The target is a helix-turn-helix protein from the Terrabacteria group.

Target sequence, possibly one domain of the protein: MNWKEAKKIIASDPEVAQALKENEVEYKIIMQVLNARLEKKMTQKDLAVLANTQQANIARLESGKSNPSVNFLSKVAKGLGKKLEIRFV

Starting nanobody binder, numbered sequentially along the chain: DVQLQESGGGLVQAGGSLRLSCAASGSNVIIIGMGWWRQAPGKEREFVARIYIFNLKRLADSVKGRFTISIDSAENTLALQMNRLKPEDTAVYYCFAQSSREYWGQGTQVTVSS

In silico complex, binder last:
Amino acid sequence: MNWKEAKKIIASDPEVAQALKENEVEYKIIMQVLNARLEKKMTQKDLAVLANTQQANIARLESGKSNPSVNFLSKVAKGLGKKLEIRFV
Amino acid sequence: DVQLQESGGGLVQAGGSLRLSCAASGSNVIIIGMGWWRQAPGKEREFVARIYIFNLKRLADSVKGRFTISIDSAENTLALQMNRLKPEDTAVYYCFAQSSREYWGQGTQVTVSS
Repeated sequence: MNWKEAKKIIASDPEVAQALKENEVEYKIIMQVLNARLEKKMTQKDLAVLANTQQANIARLESGKSNPSVNFLSKVAKGLGKKLEIRFV
Repeated sequence: DVQLQESGGGLVQAGGSLRLSCAASGSNVIIIGMGWWRQAPGKEREFVARIYIFNLKRLADSVKGRFTISIDSAENTLALQMNRLKPEDTAVYYCFAQSSREYWGQGTQVTVSS
């Protein structure tokens, strides 16, 4: 499931649509992390070990309750075996 | 393919509490949310509560302040804490999991006696 598909489903719930609109970039990042982790069959703890961080930090990221730093996202990407790329479009 | 296993239903006196659980299994489908619907005898299924993976929650007005929904996204395990139960809460409670489509459990009976 990509972000476009997830967004369409979540946005159909009007009580959460405003939070989605206000935080779309963050939720798009979270969806990419979740998809990559689940594709590799990792638990949050597995990813935390590989990213050299605590499970609680992965859980907070994926719950949408953090404002992750670029450095933290880079560590997560490395733990997923990926490179972080940011584009201004 | 998602399989849902519900537990925690039963008989409880009015004013009491009950905790429902729903475990999702099936490793090849991305689940972005989970929730509960209920069906009382002779009535249509009605929405109870939903939580998305971003901790975005929605509860029906009839259960706000009494029910709490939570999910462990790493384990795909859903919980519904039901407090101050009323006879009107008596129903079969169905777990669902949201992906590109909805998957449903078999339901668990909750009976609230006066």

All structures and effects described here come from computation, and none has been measured by experiment.

## Round 1: F54V+L59S

In the binder's CDR2 loop, Phe54 packs against target Trp3, Ile10, Tyr27, Ile30 and Met31, while Leu59 makes no consistent contact. The variant F54V+L59S loses predicted affinity, so the starting design remains the parent sequence. It cannot be placed reliably on the target. Valine is probably too small to fill this hydrophobic site, though L59S may also contribute.

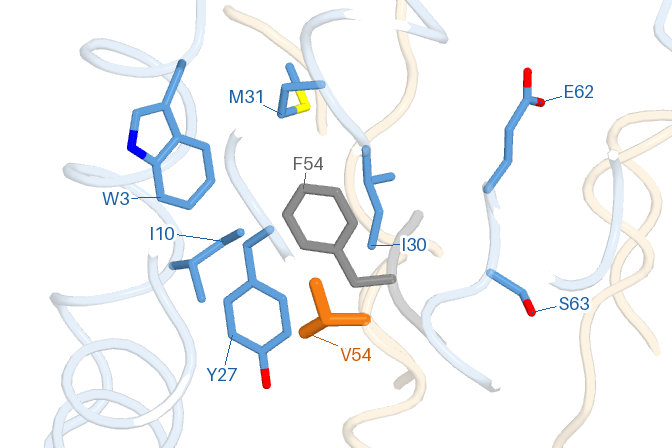
F54V near target Trp3, Ile10, Tyr27, Ile30 and Met31, with the old side chain gray, the new one orange and target residues blue. Throughout, dashed lines are the polar contacts of just the one model drawn; the text counts only contacts that most of the models share.

## Round 2: S99P

Binder Ser99, in CDR3, only grazes target Met1 and Ile9. With proline in its place, the target is expected to be held more weakly, and the substitution is dropped. No dependable binding pose emerges. Such light contacts hardly explain the loss, but proline restricts the backbone and may distort the loop.

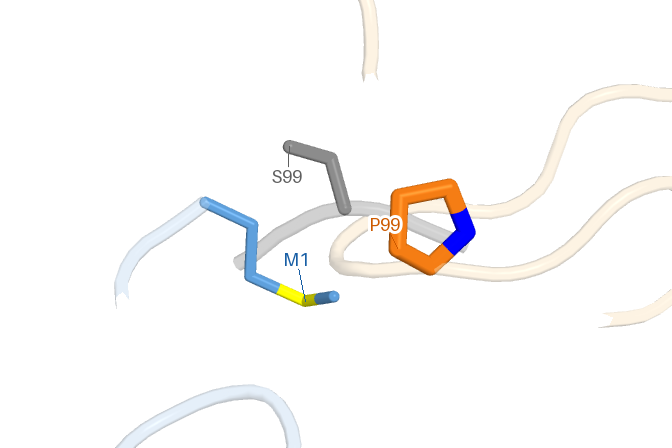
S99P beside target Met1.

## Round 3: R50G

Binder Arg50, in CDR2, makes only marginal contact with target Asp13. Introduced into the parent sequence, R50G produces a large loss in predicted binding and is discarded. The variant's position on the target is uncertain. Arginine may matter more than its contact suggests, perhaps by offsetting the aspartate's charge or supporting neighboring side chains.

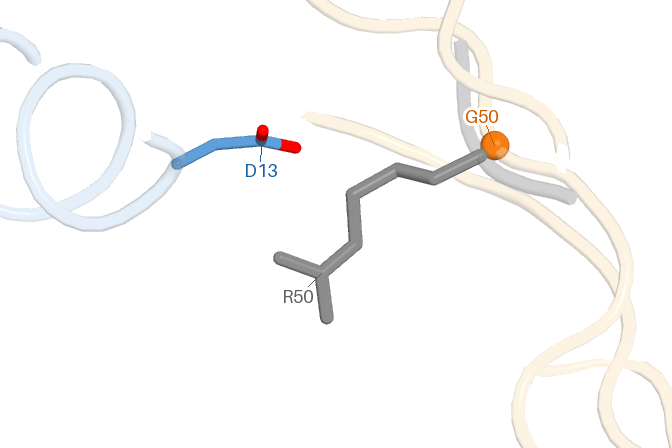
R50G near target Asp13, with the variant laid onto the earlier design's pose.

## Round 4: S27L+F54Y

Binder Ser27, in CDR1, has no lasting target contact, whereas Phe54 sits among five largely hydrophobic target side chains. Under S27L+F54Y, the modelled interface becomes weaker, and the parent sequence stands. The complex is too uncertain to assign contacts. Tyrosine keeps the ring but adds a hydroxyl that may be costly to bury, although an effect of S27L cannot be excluded.

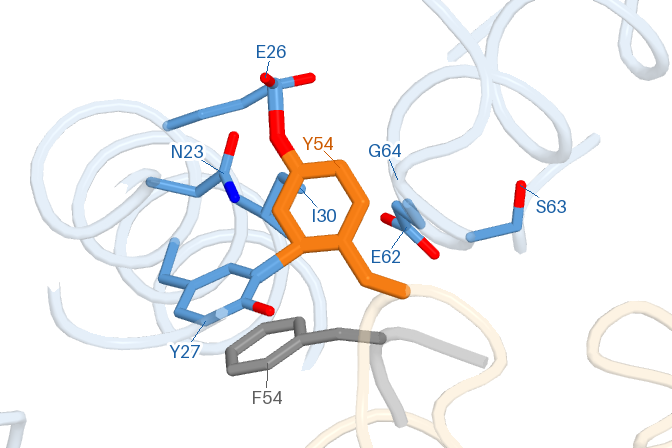
F54Y with target Tyr27, Ile30, Glu62 and Ser63.

## Round 5: R50N+K57L

In the binder's CDR2, Arg50 lightly touches target Asp13, and Lys57 brushes target Val16. With R50N+K57L, predicted binding comes out far weaker than for the parent sequence, and neither is kept. There is no trustworthy pose. The pair removes two positive charges near an acidic part of the target, and round 3 suggests that losing Arg50 could be enough.

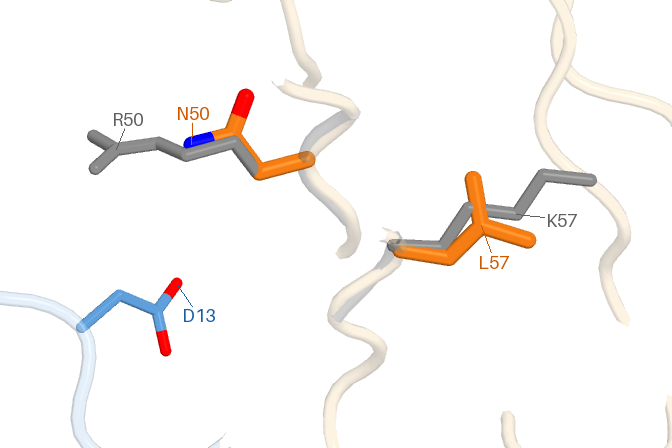
R50N+K57L near target Asp13, with the variant laid onto the earlier design's pose.

## Round 6: Y52W

Binder Tyr52, in CDR2, rests against target Ile10, Asp13 and Val16. The variant Y52W gains predicted affinity and becomes the parent sequence. Trp52 keeps those contacts, reaches target Ile9 and hydrogen-bonds to target Asp13, with which binder Arg50 now forms a salt bridge. Tryptophan seems to suit this mixed surface because its broad ring system covers aliphatic side chains while its NH can donate a hydrogen bond.

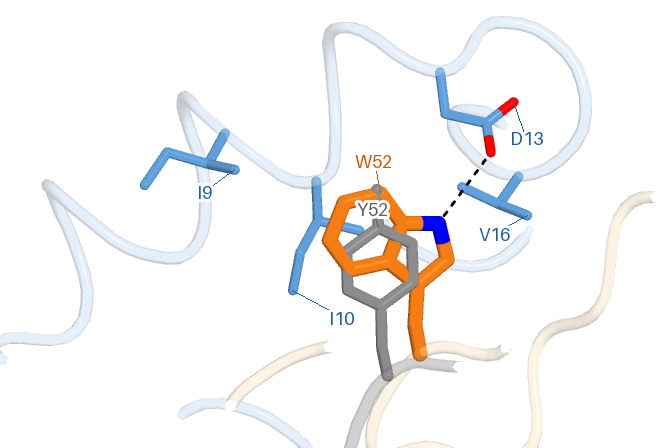
Y52W with target Ile9, Ile10, Asp13 and Val16.

## Round 7: R58E

Binder Arg58, in CDR2, forms a salt bridge with target Asp13 and lies against target Glu15. Should R58E be adopted, the target is predicted to be held much more weakly, so it is set aside. The variant finds no convincing pose. A negative charge next to two target carboxylates probably turns attraction into repulsion.

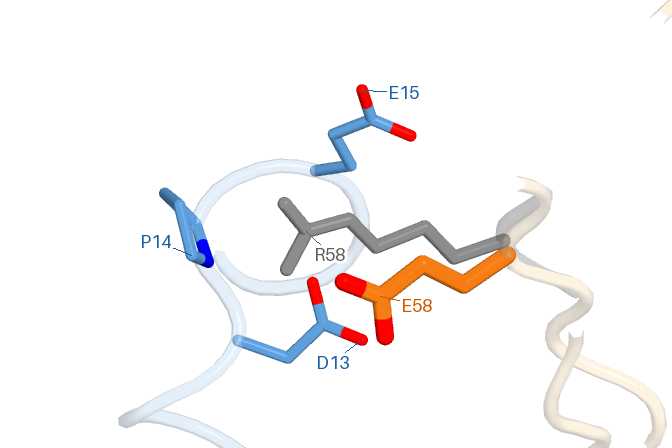
R58E near target Asp13, Pro14 and Glu15, with the variant laid onto the earlier design's pose.

## Round 8: N28E+I32Y

In the binder's CDR1, Asn28 skims target Leu38 and Lys41, and Ile32 nestles against target Met1, Ala6, Ile9, Ile10 and Met31. Introducing N28E+I32Y causes a large loss in computed binding, leaving the parent sequence unchanged. No reliable arrangement of the complex is found. Tyrosine may be too bulky for the space isoleucine fills, but its effect cannot be separated from that of N28E.

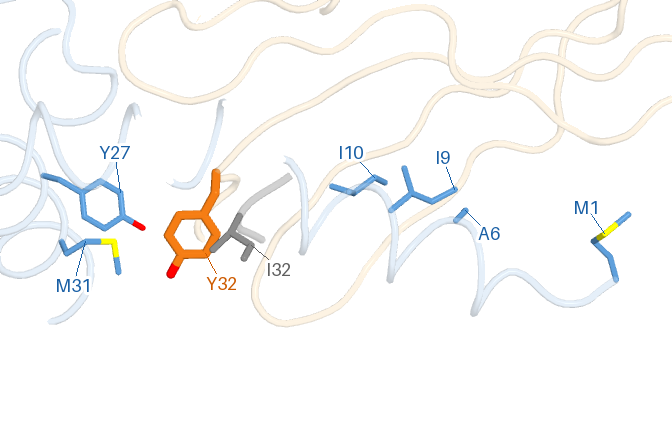
I32Y among target Met1, Ala6, Ile9, Ile10 and Met31.

## Round 9: I30F

Binder Ile30, in CDR1, lies on the target helix bearing Leu34, Asn35 and Leu38. Under I30F, the modelled interface becomes neither clearly stronger nor weaker, and isoleucine stays. Phe30 keeps those contacts and adds target Met1 and Met31, but binder Ile32 loses its packing on target Ile9. The site appears to have room for a larger hydrophobic group, with the gains perhaps offset next door.

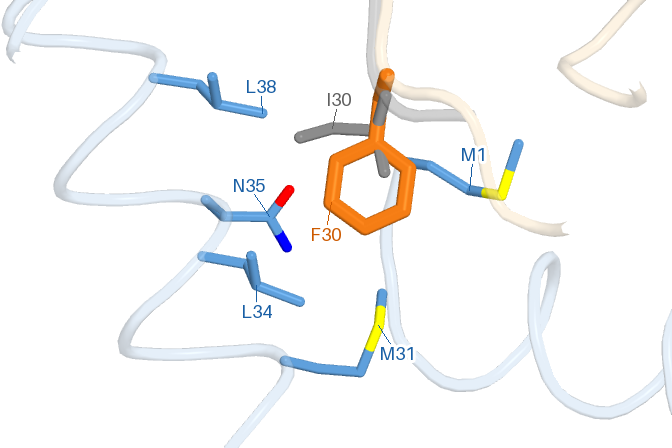
I30F with target Met1, Met31, Leu34, Asn35 and Leu38.

## Round 10: L56Y

Binder Leu56, in CDR2, packs against target Val16 and Tyr27. With L56Y, predicted binding comes out about equal to that of the parent sequence, which is retained. Tyr56 keeps both contacts, adds target Glu15 and Ala19, and hydrogen-bonds to target Tyr27. Meanwhile, binder Arg58 loses its salt bridge to target Asp13 and its packing on Glu15, so the changes may cancel out.

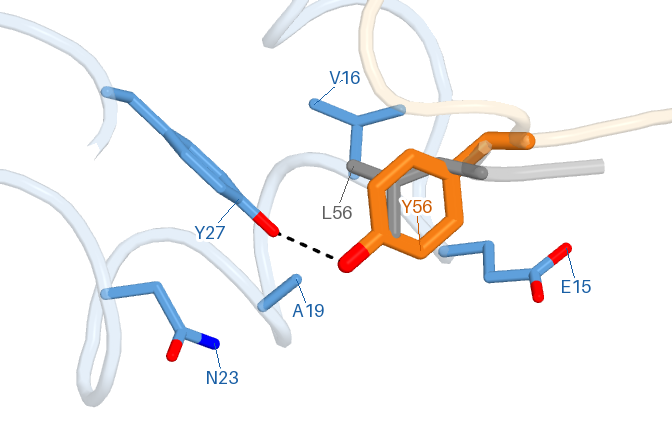
L56Y with target Glu15, Val16, Ala19 and Tyr27.

## Round 11: W52F+Q98E

Binder Trp52 covers target Ile9, Ile10, Asp13 and Val16 and hydrogen-bonds to the aspartate. Binder Gln98, in CDR3, also touches target Ile9. The variant W52F+Q98E has lower predicted affinity and is not carried forward.

Glu98 still meets target Ile9, but Phe52 loses both that contact and the hydrogen bond. Elsewhere, binder Asn55 gains a backbone hydrogen bond with target Ser63, and binder Arg58 packs on target Asp13. The smaller ring, which has no donor, plausibly explains the decline, though the added negative charge could share the responsibility.

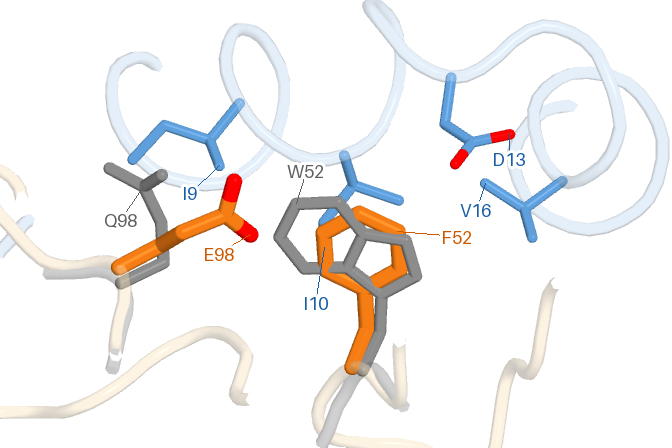
W52F+Q98E with target Ile9, Ile10, Asp13 and Val16.

## Round 12: R50I

In the parent sequence, binder Arg50 is salt-bridged to target Asp13. With isoleucine there, the hold on the target is expected to be far weaker, so arginine remains. The pose is again uncertain. Glycine, asparagine and isoleucine differ widely, yet all appear in much poorer variants, which points to a need for arginine's charge and reach.

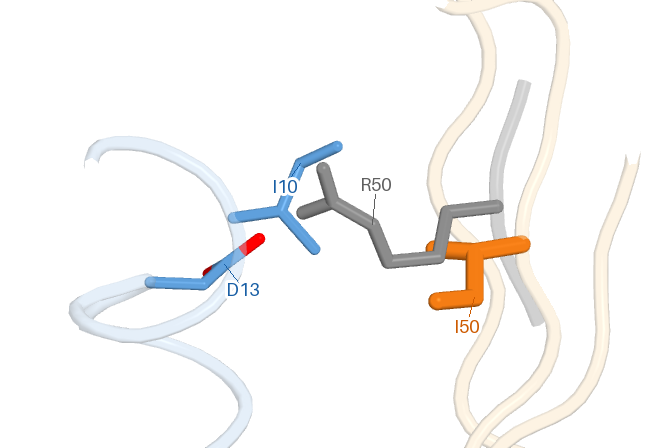
R50I near target Ile10 and Asp13.

## Round 13: W52N+S99R

Binder Trp52 supplies packing from target Ile9 to Val16 and a hydrogen bond to Asp13, while binder Ser99 scarcely meets target Met1 and Ile9. Together, W52N+S99R produce a large loss in predicted binding and are dropped. No contacts can be assigned with confidence. Removing the large ring is the likelier cause, but this pair alone cannot establish that.

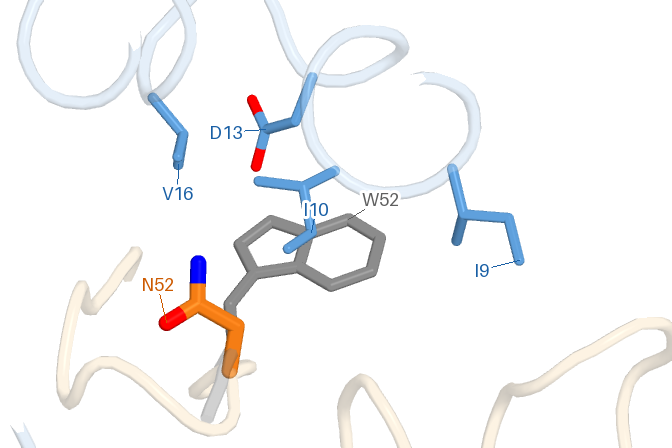
W52N, one of the two substitutions, with target Ile9, Ile10, Asp13 and Val16.

## Round 14: L56R

Binder Leu56 provides nonpolar contact with target Val16 and Tyr27. Under L56R, the computed interface becomes weaker, and leucine is kept. Arg56 touches target Val16 and Ala19 and hydrogen-bonds to Tyr27, but no longer packs against it. Tyrosine at this position preserves that packing and is tolerated, so covering the target's ring seems more valuable than hydrogen-bonding to it.

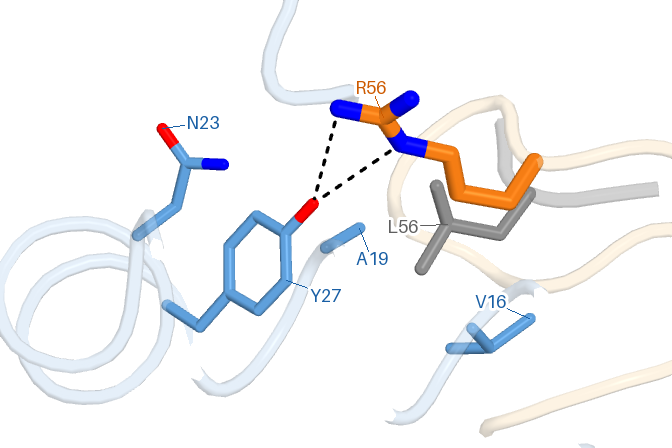
L56R with target Val16, Ala19, Asn23 and Tyr27.

## Round 15: W52N

Binder Trp52, with its contacts to target Ile9, Ile10, Asp13 and Val16, is now changed on its own. With W52N, predicted binding comes out much weaker, and the parent sequence stands. The variant has no well-defined pose. This substitution is therefore sufficient for a loss like that in round 13. Asparagine can donate hydrogen bonds, but probably lacks the reach and hydrophobic surface needed here.

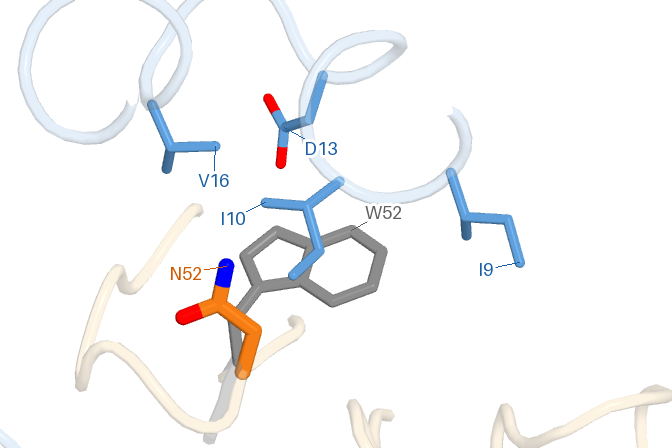
W52N near target Ile9, Ile10, Asp13 and Val16, with the variant laid onto the earlier design's pose.

## Round 16: I32P+S99T

Binder Ile32 contacts target Met1, Ala6, Ile9, Ile10 and Met31, and binder Ser99 grazes target Met1 and Ile9. The variant I32P+S99T loses predicted affinity and is left behind.

Thr99 touches the target as lightly as serine does, but Pro32 retains only target Met1 and Ile9, and binder Arg50 loses its salt bridge. New contacts do not make up the difference: binder Ile53 packs on target Ile10, Asn55 makes a backbone hydrogen bond with target Ser63, and binder Ser73 hydrogen-bonds to target Gln44. Poorer filling by proline is a plausible cause, though it is not tested alone.

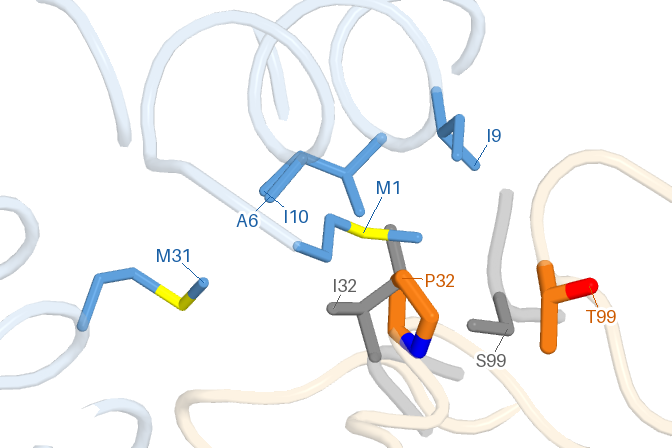
I32P+S99T with target Met1, Ala6, Ile9, Ile10 and Met31.

## Round 17: I30L+R58T

Binder Ile30 rests on target Leu34, Asn35 and Leu38, while binder Arg58 pairs with target Asp13 and packs on Glu15. With I30L+R58T adopted, the target is predicted to be held more tightly, and this variant becomes the parent sequence.

Leu30 trades target Asn35 for Met31, giving it wholly hydrophobic partners. Thr58 hydrogen-bonds to target Asp13 and packs against both Asp13 and Glu15. Either substitution could account for the gain. Read alongside round 7, the result suggests that position 58 can do without a positive charge but does not tolerate a negative one.

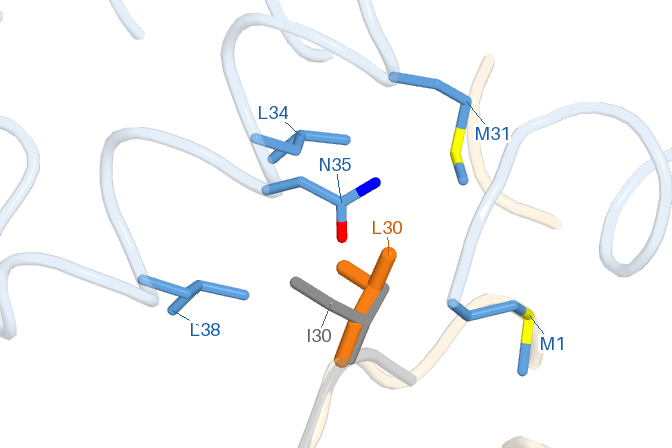
I30L, one of the two substitutions, with target Met1, Met31, Leu34, Asn35 and Leu38.

## Round 18: I53L

In the current parent sequence, binder Ile53 in CDR2 makes only glancing contact with target Met31 and Leu34. Introducing I53L produces a gain in predicted binding, and it is kept. Leu53 packs against target Leu34. Leucine is the same size as isoleucine but branches farther from the backbone, which probably lets it meet the helix more snugly.

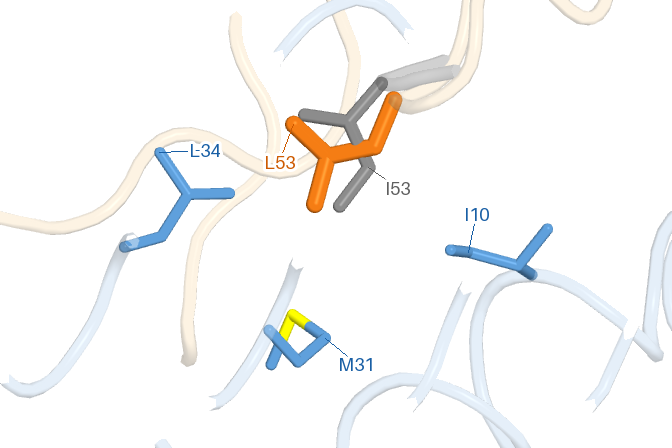
I53L with target Ile10, Met31 and Leu34.

## What this target wants from a binder

The best design carries Y52W+I30L+R58T+I53L. Its predicted binding is far stronger than that of the starting design, although its modelled interface is only moderately certain.

Final sequence: DVQLQESGGGLVQAGGSLRLSCAASGSNVLIIGMGWWRQAPGKEREFVARIWLFNLKTLADSVKGRFTISIDSAENTLALQMNRLKPEDTAVYYCFAQSSREYWGQGTQVTVSS

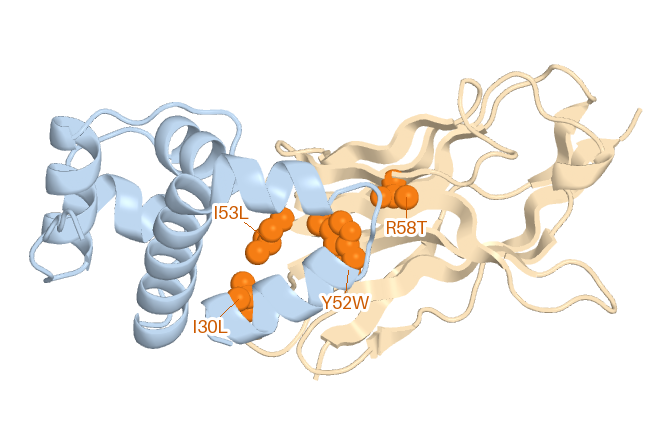
The whole final complex, with the target pale blue, the binder pale orange and the side chains that differ from the start as orange spheres.

The predictions favor well-fitted hydrophobic side chains against the target's helices. Binder Leu30 and Leu53 meet the surface around target Leu34, Ile32 covers target Met1, Ala6 and Ile9, and Leu56 lies on target Val16 and Tyr27. Binder Phe54 sits among target Trp3, Leu20, Tyr27, Ile30 and Met31. Larger rings at binder positions 30 and 56 are tolerated without a predicted benefit.

Around target Asp13, the predictions favor hydrogen-bond donors and positive charge: arginine at binder position 50, tryptophan at 52 for both packing and hydrogen bonding, and threonine or arginine at 58. Binder Lys64, in the framework, adds a salt bridge to target Glu15. Binder Asn55 contacts target Ser63 and Lys65, and Gln98 contacts target Ile9, though these three binder positions are never tested alone.

The predictions argue against replacing the binder's Arg50, shrinking Trp52, or placing glutamate at 58, arginine at 56 or proline at 99. They also favor leaving binder Ile32 and Phe54 unchanged, more tentatively because that evidence comes only from paired substitutions.